User: How does a nanobody grip a site that mixes greasy side chains with charged ones and polar backbone? The target is a SpoVG family septation protein from Planctomycetota.

Target sequence: MIDLTDLRFTSAPPHLRASGLLGWVRFVTLDGLVIDGVGVRRTREGIFALSFPERTSRDGTRHAIVRPVDDRTRREIEDAVFDALDIDPEEVQP

Starting nanobody: QVQLVESGGGLVQVGGSLRLSCVVSGSKVVNLETGWYRQAPGKRREMVADITSDGRTTYAGSVKGRFTISRDNAKKTSYLQMNNVKPEDTGVYYCRLILVGDYWGQGTQVTVSS

Reply: It has to cover nonpolar surface while finding partners for the polar groups it buries. All structures and outcomes here are computed, and none is measured. Numbering runs sequentially along each chain, without an antibody scheme. Each design mutates the template, the best nanobody so far.

User: In CDR3, Leu99 packs against target Phe9 and Leu85, and its backbone hydrogen-bonds to target Arg17. What does L99P do?

Reply: It is predicted to weaken binding greatly, leaving no reliable pose. Proline's ring may distort the loop.

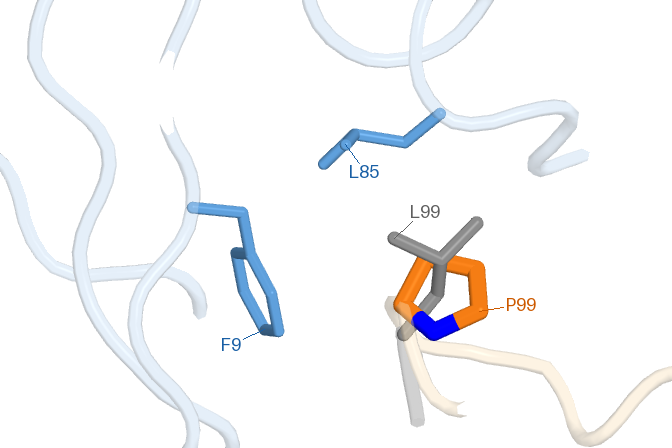
L99P near target Phe9 and Leu85, with the old side chain gray, the new one orange and target residues blue. Dashes in these pictures mark polar contacts in a single prediction; the text counts only contacts that most of the models share.

User: What about N31T, S53D and V100Y together? Asn31 touches target Arg8 and Phe9, Ser53 bonds to target Thr10, and Val100 meets target Arg17, Leu22, Phe48, Leu85 and Ile87.

Reply: Predicted affinity decreases sharply, and the model finds no convincing complex. Tyrosine may crowd the hydrophobic patch, but no mutation can be blamed individually.

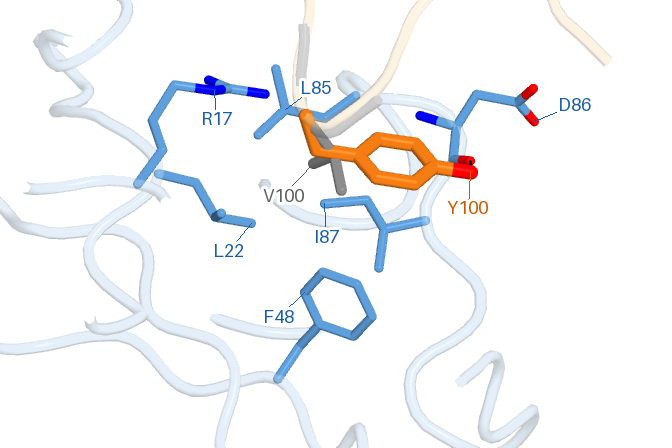
V100Y among target Arg17, Leu22, Phe48, Leu85 and Ile87.

User: Glu33 in CDR1 hydrogen-bonds to target Ser11. And E33Y?

Reply: Predicted affinity is essentially unchanged, so Glu33 stays. Tyrosine makes no lasting target contact, suggesting that the bond is dispensable.

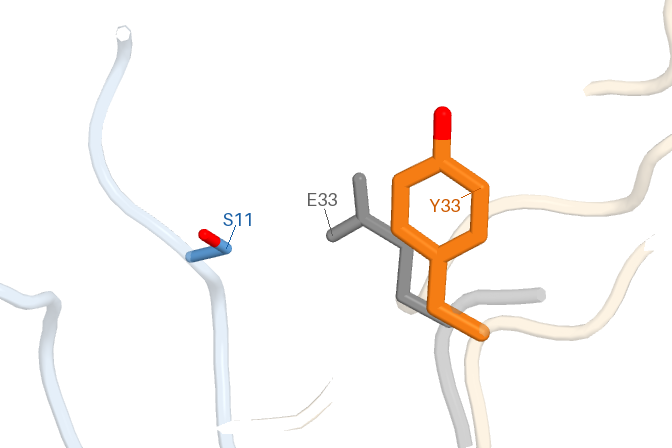
E33Y beside target Ser11.

User: Gly101 in CDR3 only grazes target Arg17. What comes of G101R?

Reply: It is predicted to strengthen binding and joins the template. Arginine forms a salt bridge with target Asp86 and hydrogen-bonds to its backbone. A long, positive side chain probably suits this acidic loop, which glycine cannot reach.

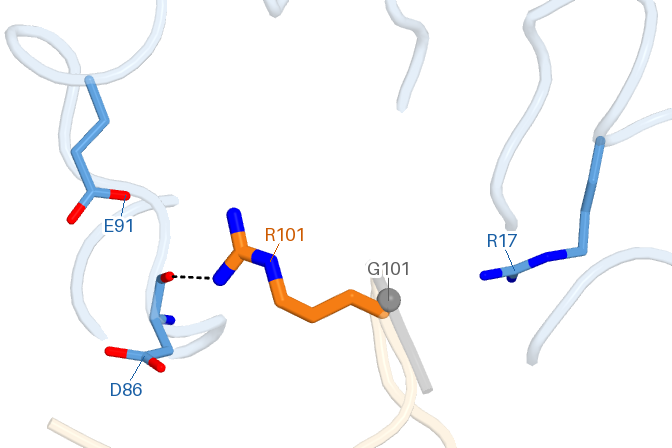
G101R with target Arg17, Asp86 and Glu91.

User: Ser27 in CDR1 bonds to the backbone of target Ala84. How does S27T fare?

Reply: Predicted affinity increases, and Thr27 is kept. The bond persists, while binder Lys28 loses its salt bridge to target Asp83. The contacts don't explain the gain, though threonine's branching might steady the loop.

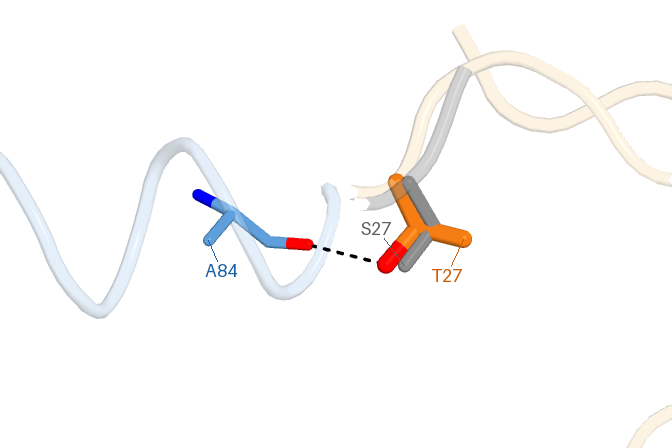
S27T beside target Ala84.

User: Ser53 in CDR2 now just brushes target Phe9 and Thr10. What about S53L?

Reply: The predicted effect is strongly negative. Leucine rests on Thr10, but binder Glu33 and Leu99 lose their bonds to target Ser11 and Arg17. The added bulk may shift the nanobody out of position.

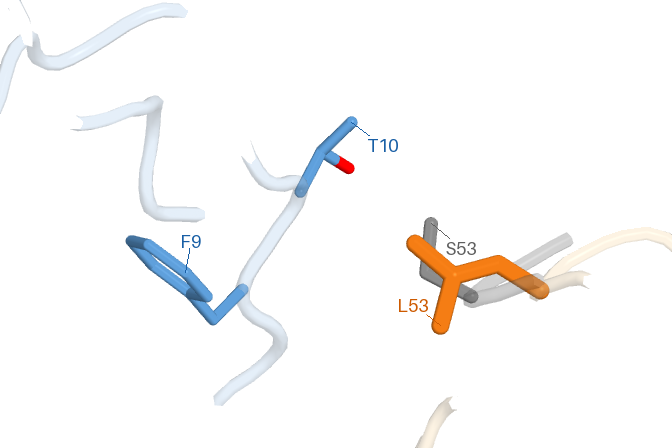
S53L near target Phe9 and Thr10.

User: Suppose N31W, L99W and Y103K come together. Asn31 touches target Arg8 and Phe9, Leu99 meets target Phe9, Leu85 and Arg17, and Tyr103 bonds to target Asp86.

Reply: They are predicted to weaken binding severely, with no trustworthy pose. The tryptophans may not fit, although the individual effects cannot be separated.

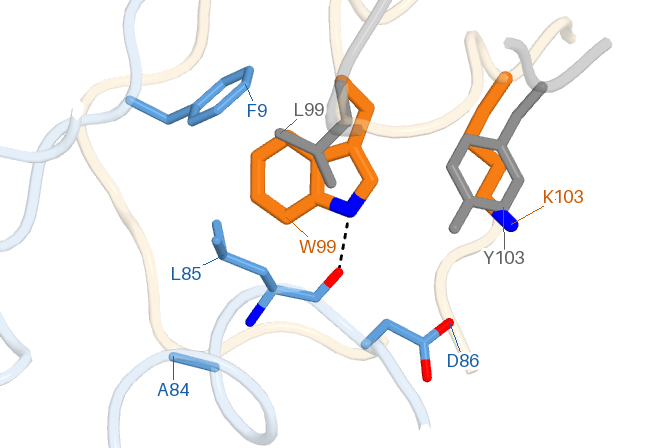
L99W and Y103K with target Phe9, Ala84, Leu85 and Asp86.

User: Val100 nestles against target Phe9, Leu22, Leu85 and Ile87. What does V100L do?

Reply: Predicted affinity decreases. Leucine keeps those contacts and reaches target Phe48, but binder Arg101 loses its bond to the backbone of target Asp86. A longer side chain plausibly displaces its neighbor, so more contact need not mean a better fit.

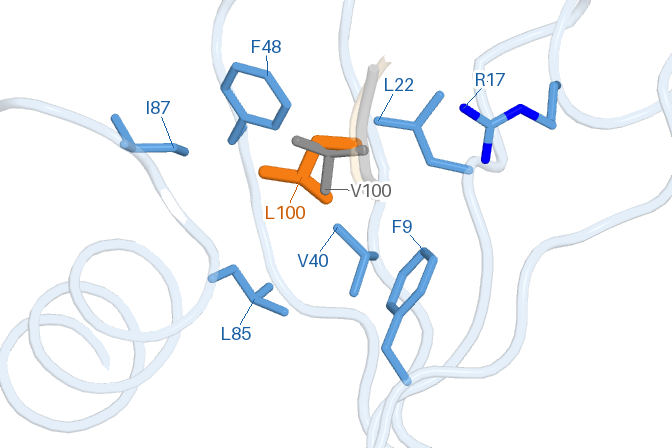
V100L among target Phe9, Leu22, Phe48, Leu85 and Ile87.

User: Asn31 in CDR1 lies against target Arg8 and hydrogen-bonds to the backbone of target Phe9. And N31V?

Reply: Predicted affinity drops steeply. Valine still touches Arg8 but has no polar group for the Phe9 backbone, and binder Val2 and Arg101 lose hydrogen bonds to target Asp86. Asparagine's amide probably anchors the loop on this strand.

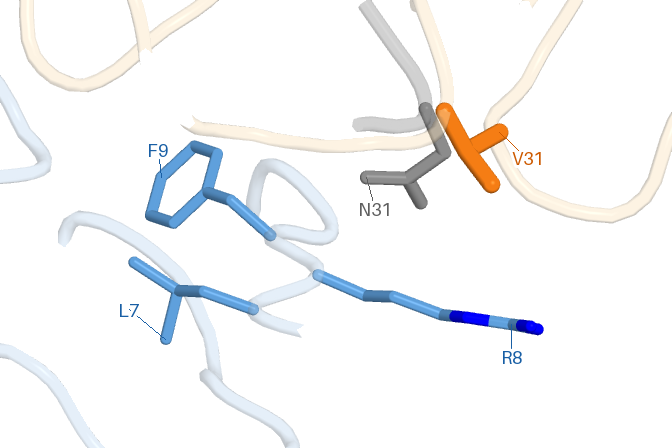
V31 replacing asparagine (N31V) beside target Leu7, Arg8 and Phe9.

User: Val29 in CDR1 leans on target Phe9. How about V29I?

Reply: The predicted effect is positive, and Ile29 is carried forward. It touches target Leu7, Arg8, Phe9, Ala84 and Leu85. The extra carbon likely fills space between the target's strand and helix while preserving valine's branched shape.

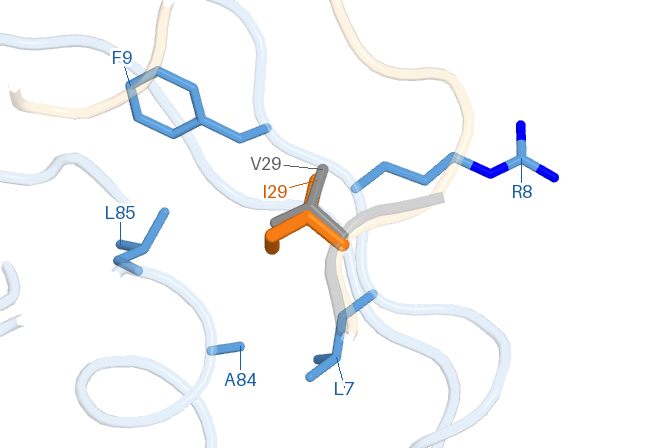
V29I among target Leu7, Arg8, Phe9, Ala84 and Leu85.

User: Consider S53N, I98L and L99S. Ser53 bonds to target Thr10, Ile98 skims target Phe9, Ser11 and Arg17, and Leu99 contacts Phe9 and Arg17.

Reply: Together they are predicted to weaken binding greatly. Asn53 bonds to Thr10 and the Phe9 backbone, and Leu98 remains peripheral. Ser99 holds Arg17 but gives up the packing on Phe9. That loss may matter, though this design doesn't isolate it.

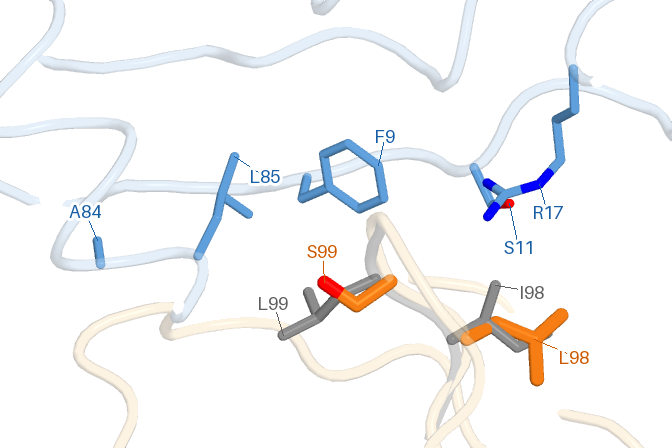
L99S and I98L near target Phe9, Ser11, Arg17 and Leu85.

User: And I98L alone, given Ile98's faint contact with target Phe9, Ser11 and Arg17?

Reply: The predicted effect is neutral, and the template stands. Leucine settles against Ser11 and Arg17 without evident benefit. This points toward the other mutations in the previous design's decline.

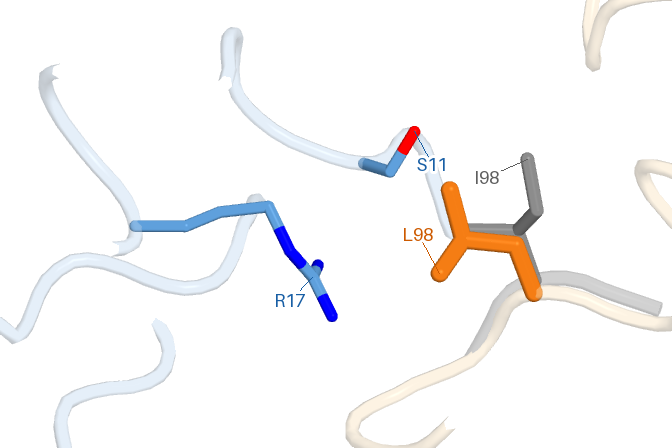
I98L beside target Ser11 and Arg17.

User: Val100 now touches target Phe9, Leu22, Phe48, Leu85 and Ile87. What happens with V100E?

Reply: It is predicted to weaken binding. Of that patch, glutamate retains only Phe48 and Ile87, and binder Arg101 and Tyr103 lose hydrogen bonds to target Asp86. A carboxylate is probably a poor match for greasy surroundings near an acidic loop.

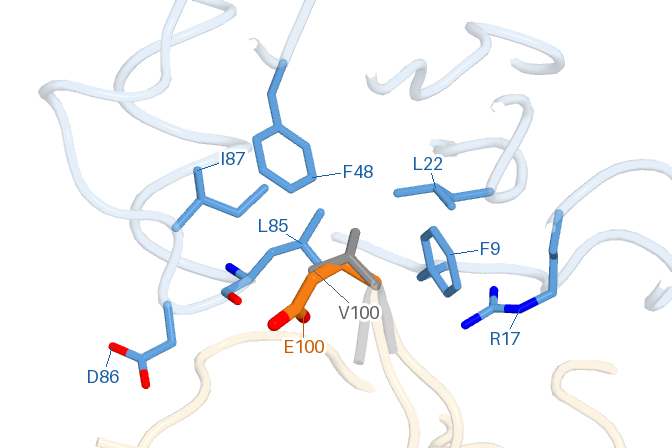
V100E among target Phe9, Leu22, Phe48, Leu85 and Ile87.

User: What of T27G, V30M and R101H? Thr27 bonds to target Ala84, Val30 touches target Asp6 and Arg8 and pairs backbones with target Leu7, and Arg101 engages target Asp86 and Glu91.

Reply: Predicted affinity falls a long way. The new residues make only glancing contact. Glycine lacks the hydroxyl and histidine is shorter and mostly uncharged, but each mutation's share is unknown.

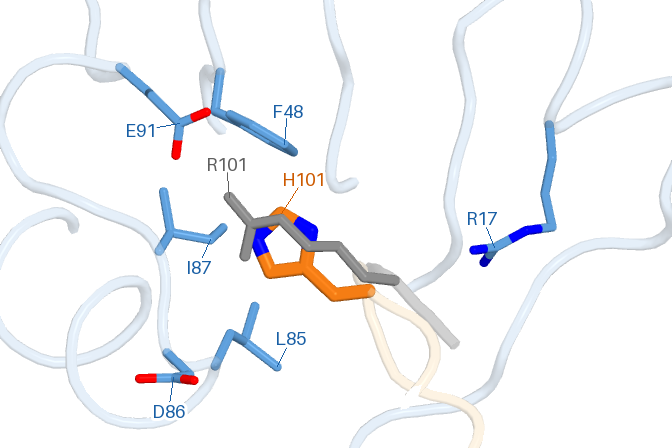
R101H near target Asp86, Ile87 and Glu91.

User: Tyr103 in CDR3 packs against target Asp86 and hydrogen-bonds to it. How does Y103R do?

Reply: The predicted effect is negative. Arginine forms a salt bridge with Asp86, but binder Arg101 loses its bond to that residue's backbone and sits near the like-charged target Arg42. The new charge pair apparently cannot replace tyrosine's ring and hydroxyl.

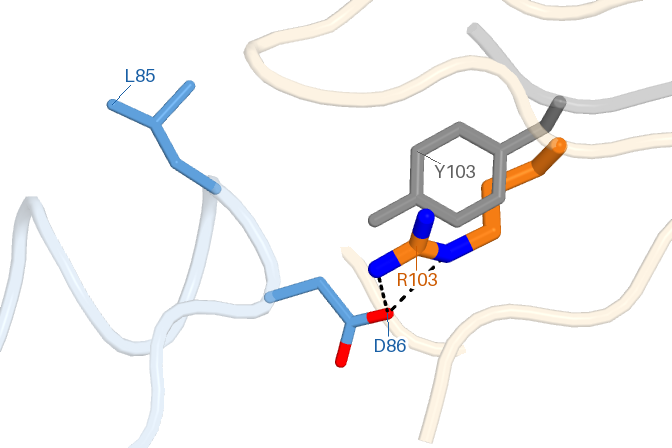
Y103R beside target Leu85 and Asp86.

User: Take V30Y, T52N and I98L. Val30 contacts target Asp6, Leu7 and Arg8, Thr52 in CDR2 has no stable contact, and Ile98 grazes target Phe9, Ser11 and Arg17.

Reply: Predicted affinity increases, and all three enter the template. Tyr30 keeps the backbone pairing with Leu7 and lies against Arg8, Leu98 packs on Ser11 and Arg17, and Asn52 stays clear of the target. Since I98L alone is neutral, tyrosine against arginine is a plausible contributor, but nothing isolates it.

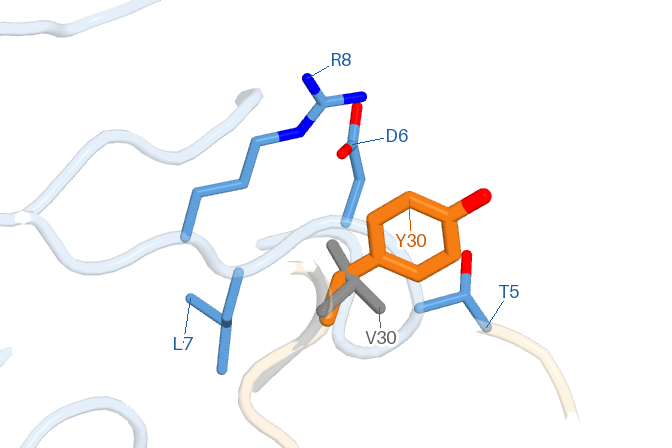
V30Y alongside target Thr5, Asp6, Leu7 and Arg8.

User: Asn31 still touches target Arg8 and bonds to the backbone of target Phe9. What about N31E?

Reply: It is predicted to weaken binding substantially. Glutamate gains a salt bridge with Arg8 but loses the backbone bond. Valine loses it too, suggesting that this bond matters more than pairing with the nearby charge.

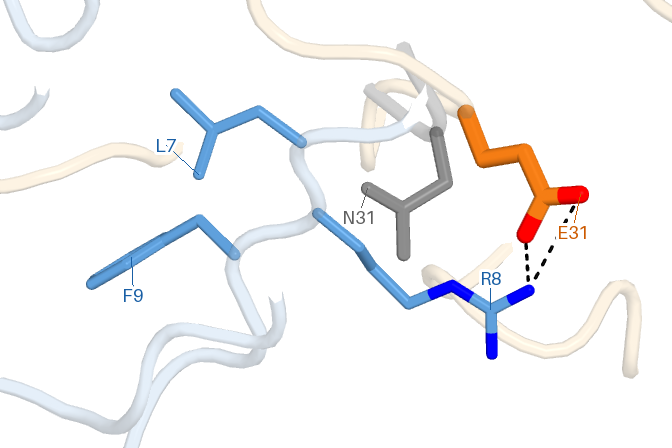
N31E beside target Leu7, Arg8 and Phe9.

User: Lys28 in CDR1 currently forms a salt bridge with target Asp83 and touches target Ala84. And K28L?

Reply: Predicted affinity holds about level, so Lys28 remains. Leucine packs against target Leu4 and Ala84, perhaps offsetting the lost bridge.

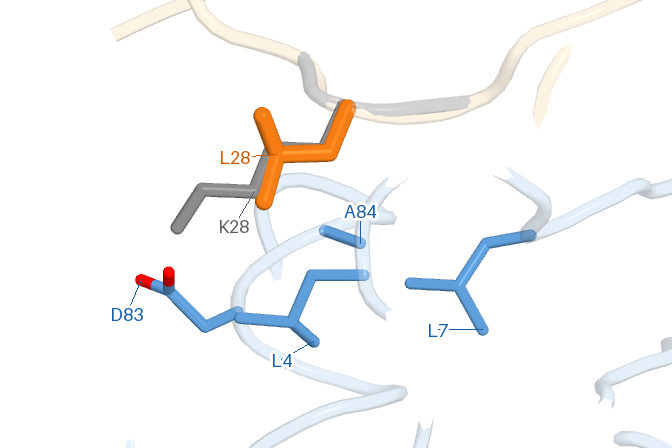
K28L near target Leu4, Asp83 and Ala84.

User: Tyr103 still bonds to and rests on target Asp86. What does Y103R do in this template?

Reply: Predicted affinity decreases again. The salt bridge forms, this time without the packing on Asp86. Tyrosine's shape seems to suit this spot better than a positive charge.

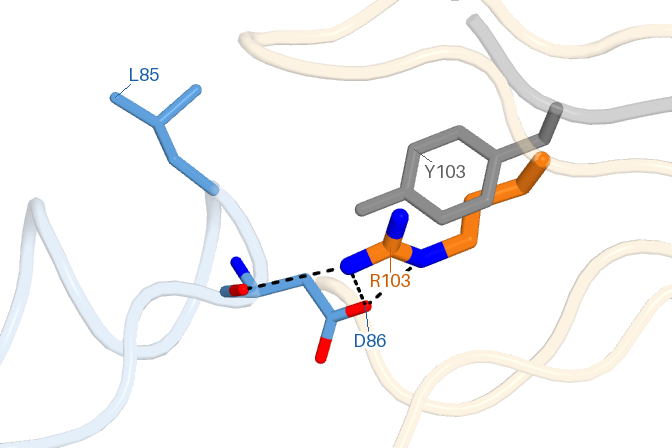
Y103R with target Leu85 and Asp86.

User: Which design comes out best, and what does this target want?

Reply: The best carries S27T, V29I, V30Y, T52N, I98L and G101R, and is predicted to bind far more strongly than the start.

Final nanobody: QVQLVESGGGLVQVGGSLRLSCVVSGTKIYNLETGWYRQAPGKRREMVADINSDGRTTYAGSVKGRFTISRDNAKKTSYLQMNNVKPEDTGVYYCRLLLVRDYWGQGTQVTVSS

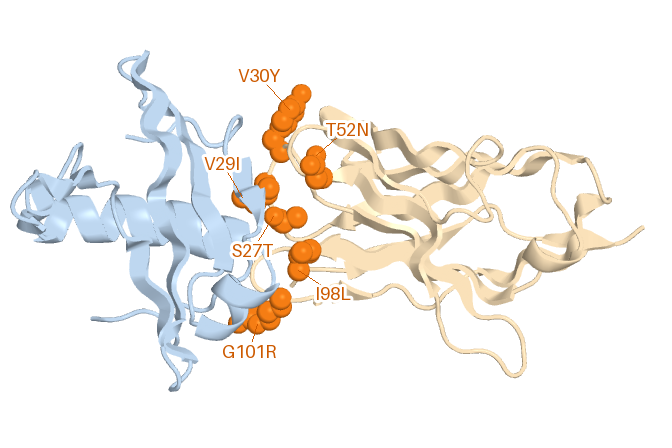
The final complex, with the target pale blue, the binder pale orange and side chains that differ from the start as orange spheres.

The predictions favor a CDR1 fitted along the target's Leu7 to Phe9 stretch: isoleucine at binder position 29 for packing, backbone pairing at 30, and asparagine at 31 for the Phe9 backbone. Threonine at 27 suits the backbone of target Ala84.

In CDR3, they favor leucine at 99 and compact valine at 100 by the hydrophobic patch, arginine at 101 for target Asp86 and Glu91, and tyrosine at 103 against Asp86. Binder positions 28, 33 and 98 tolerate the substitutions tried.

They disfavor proline at 99, bulk at 53, extra length or negative charge at 100, and trading the hydrogen bonds of Asn31 or Tyr103 for salt bridges.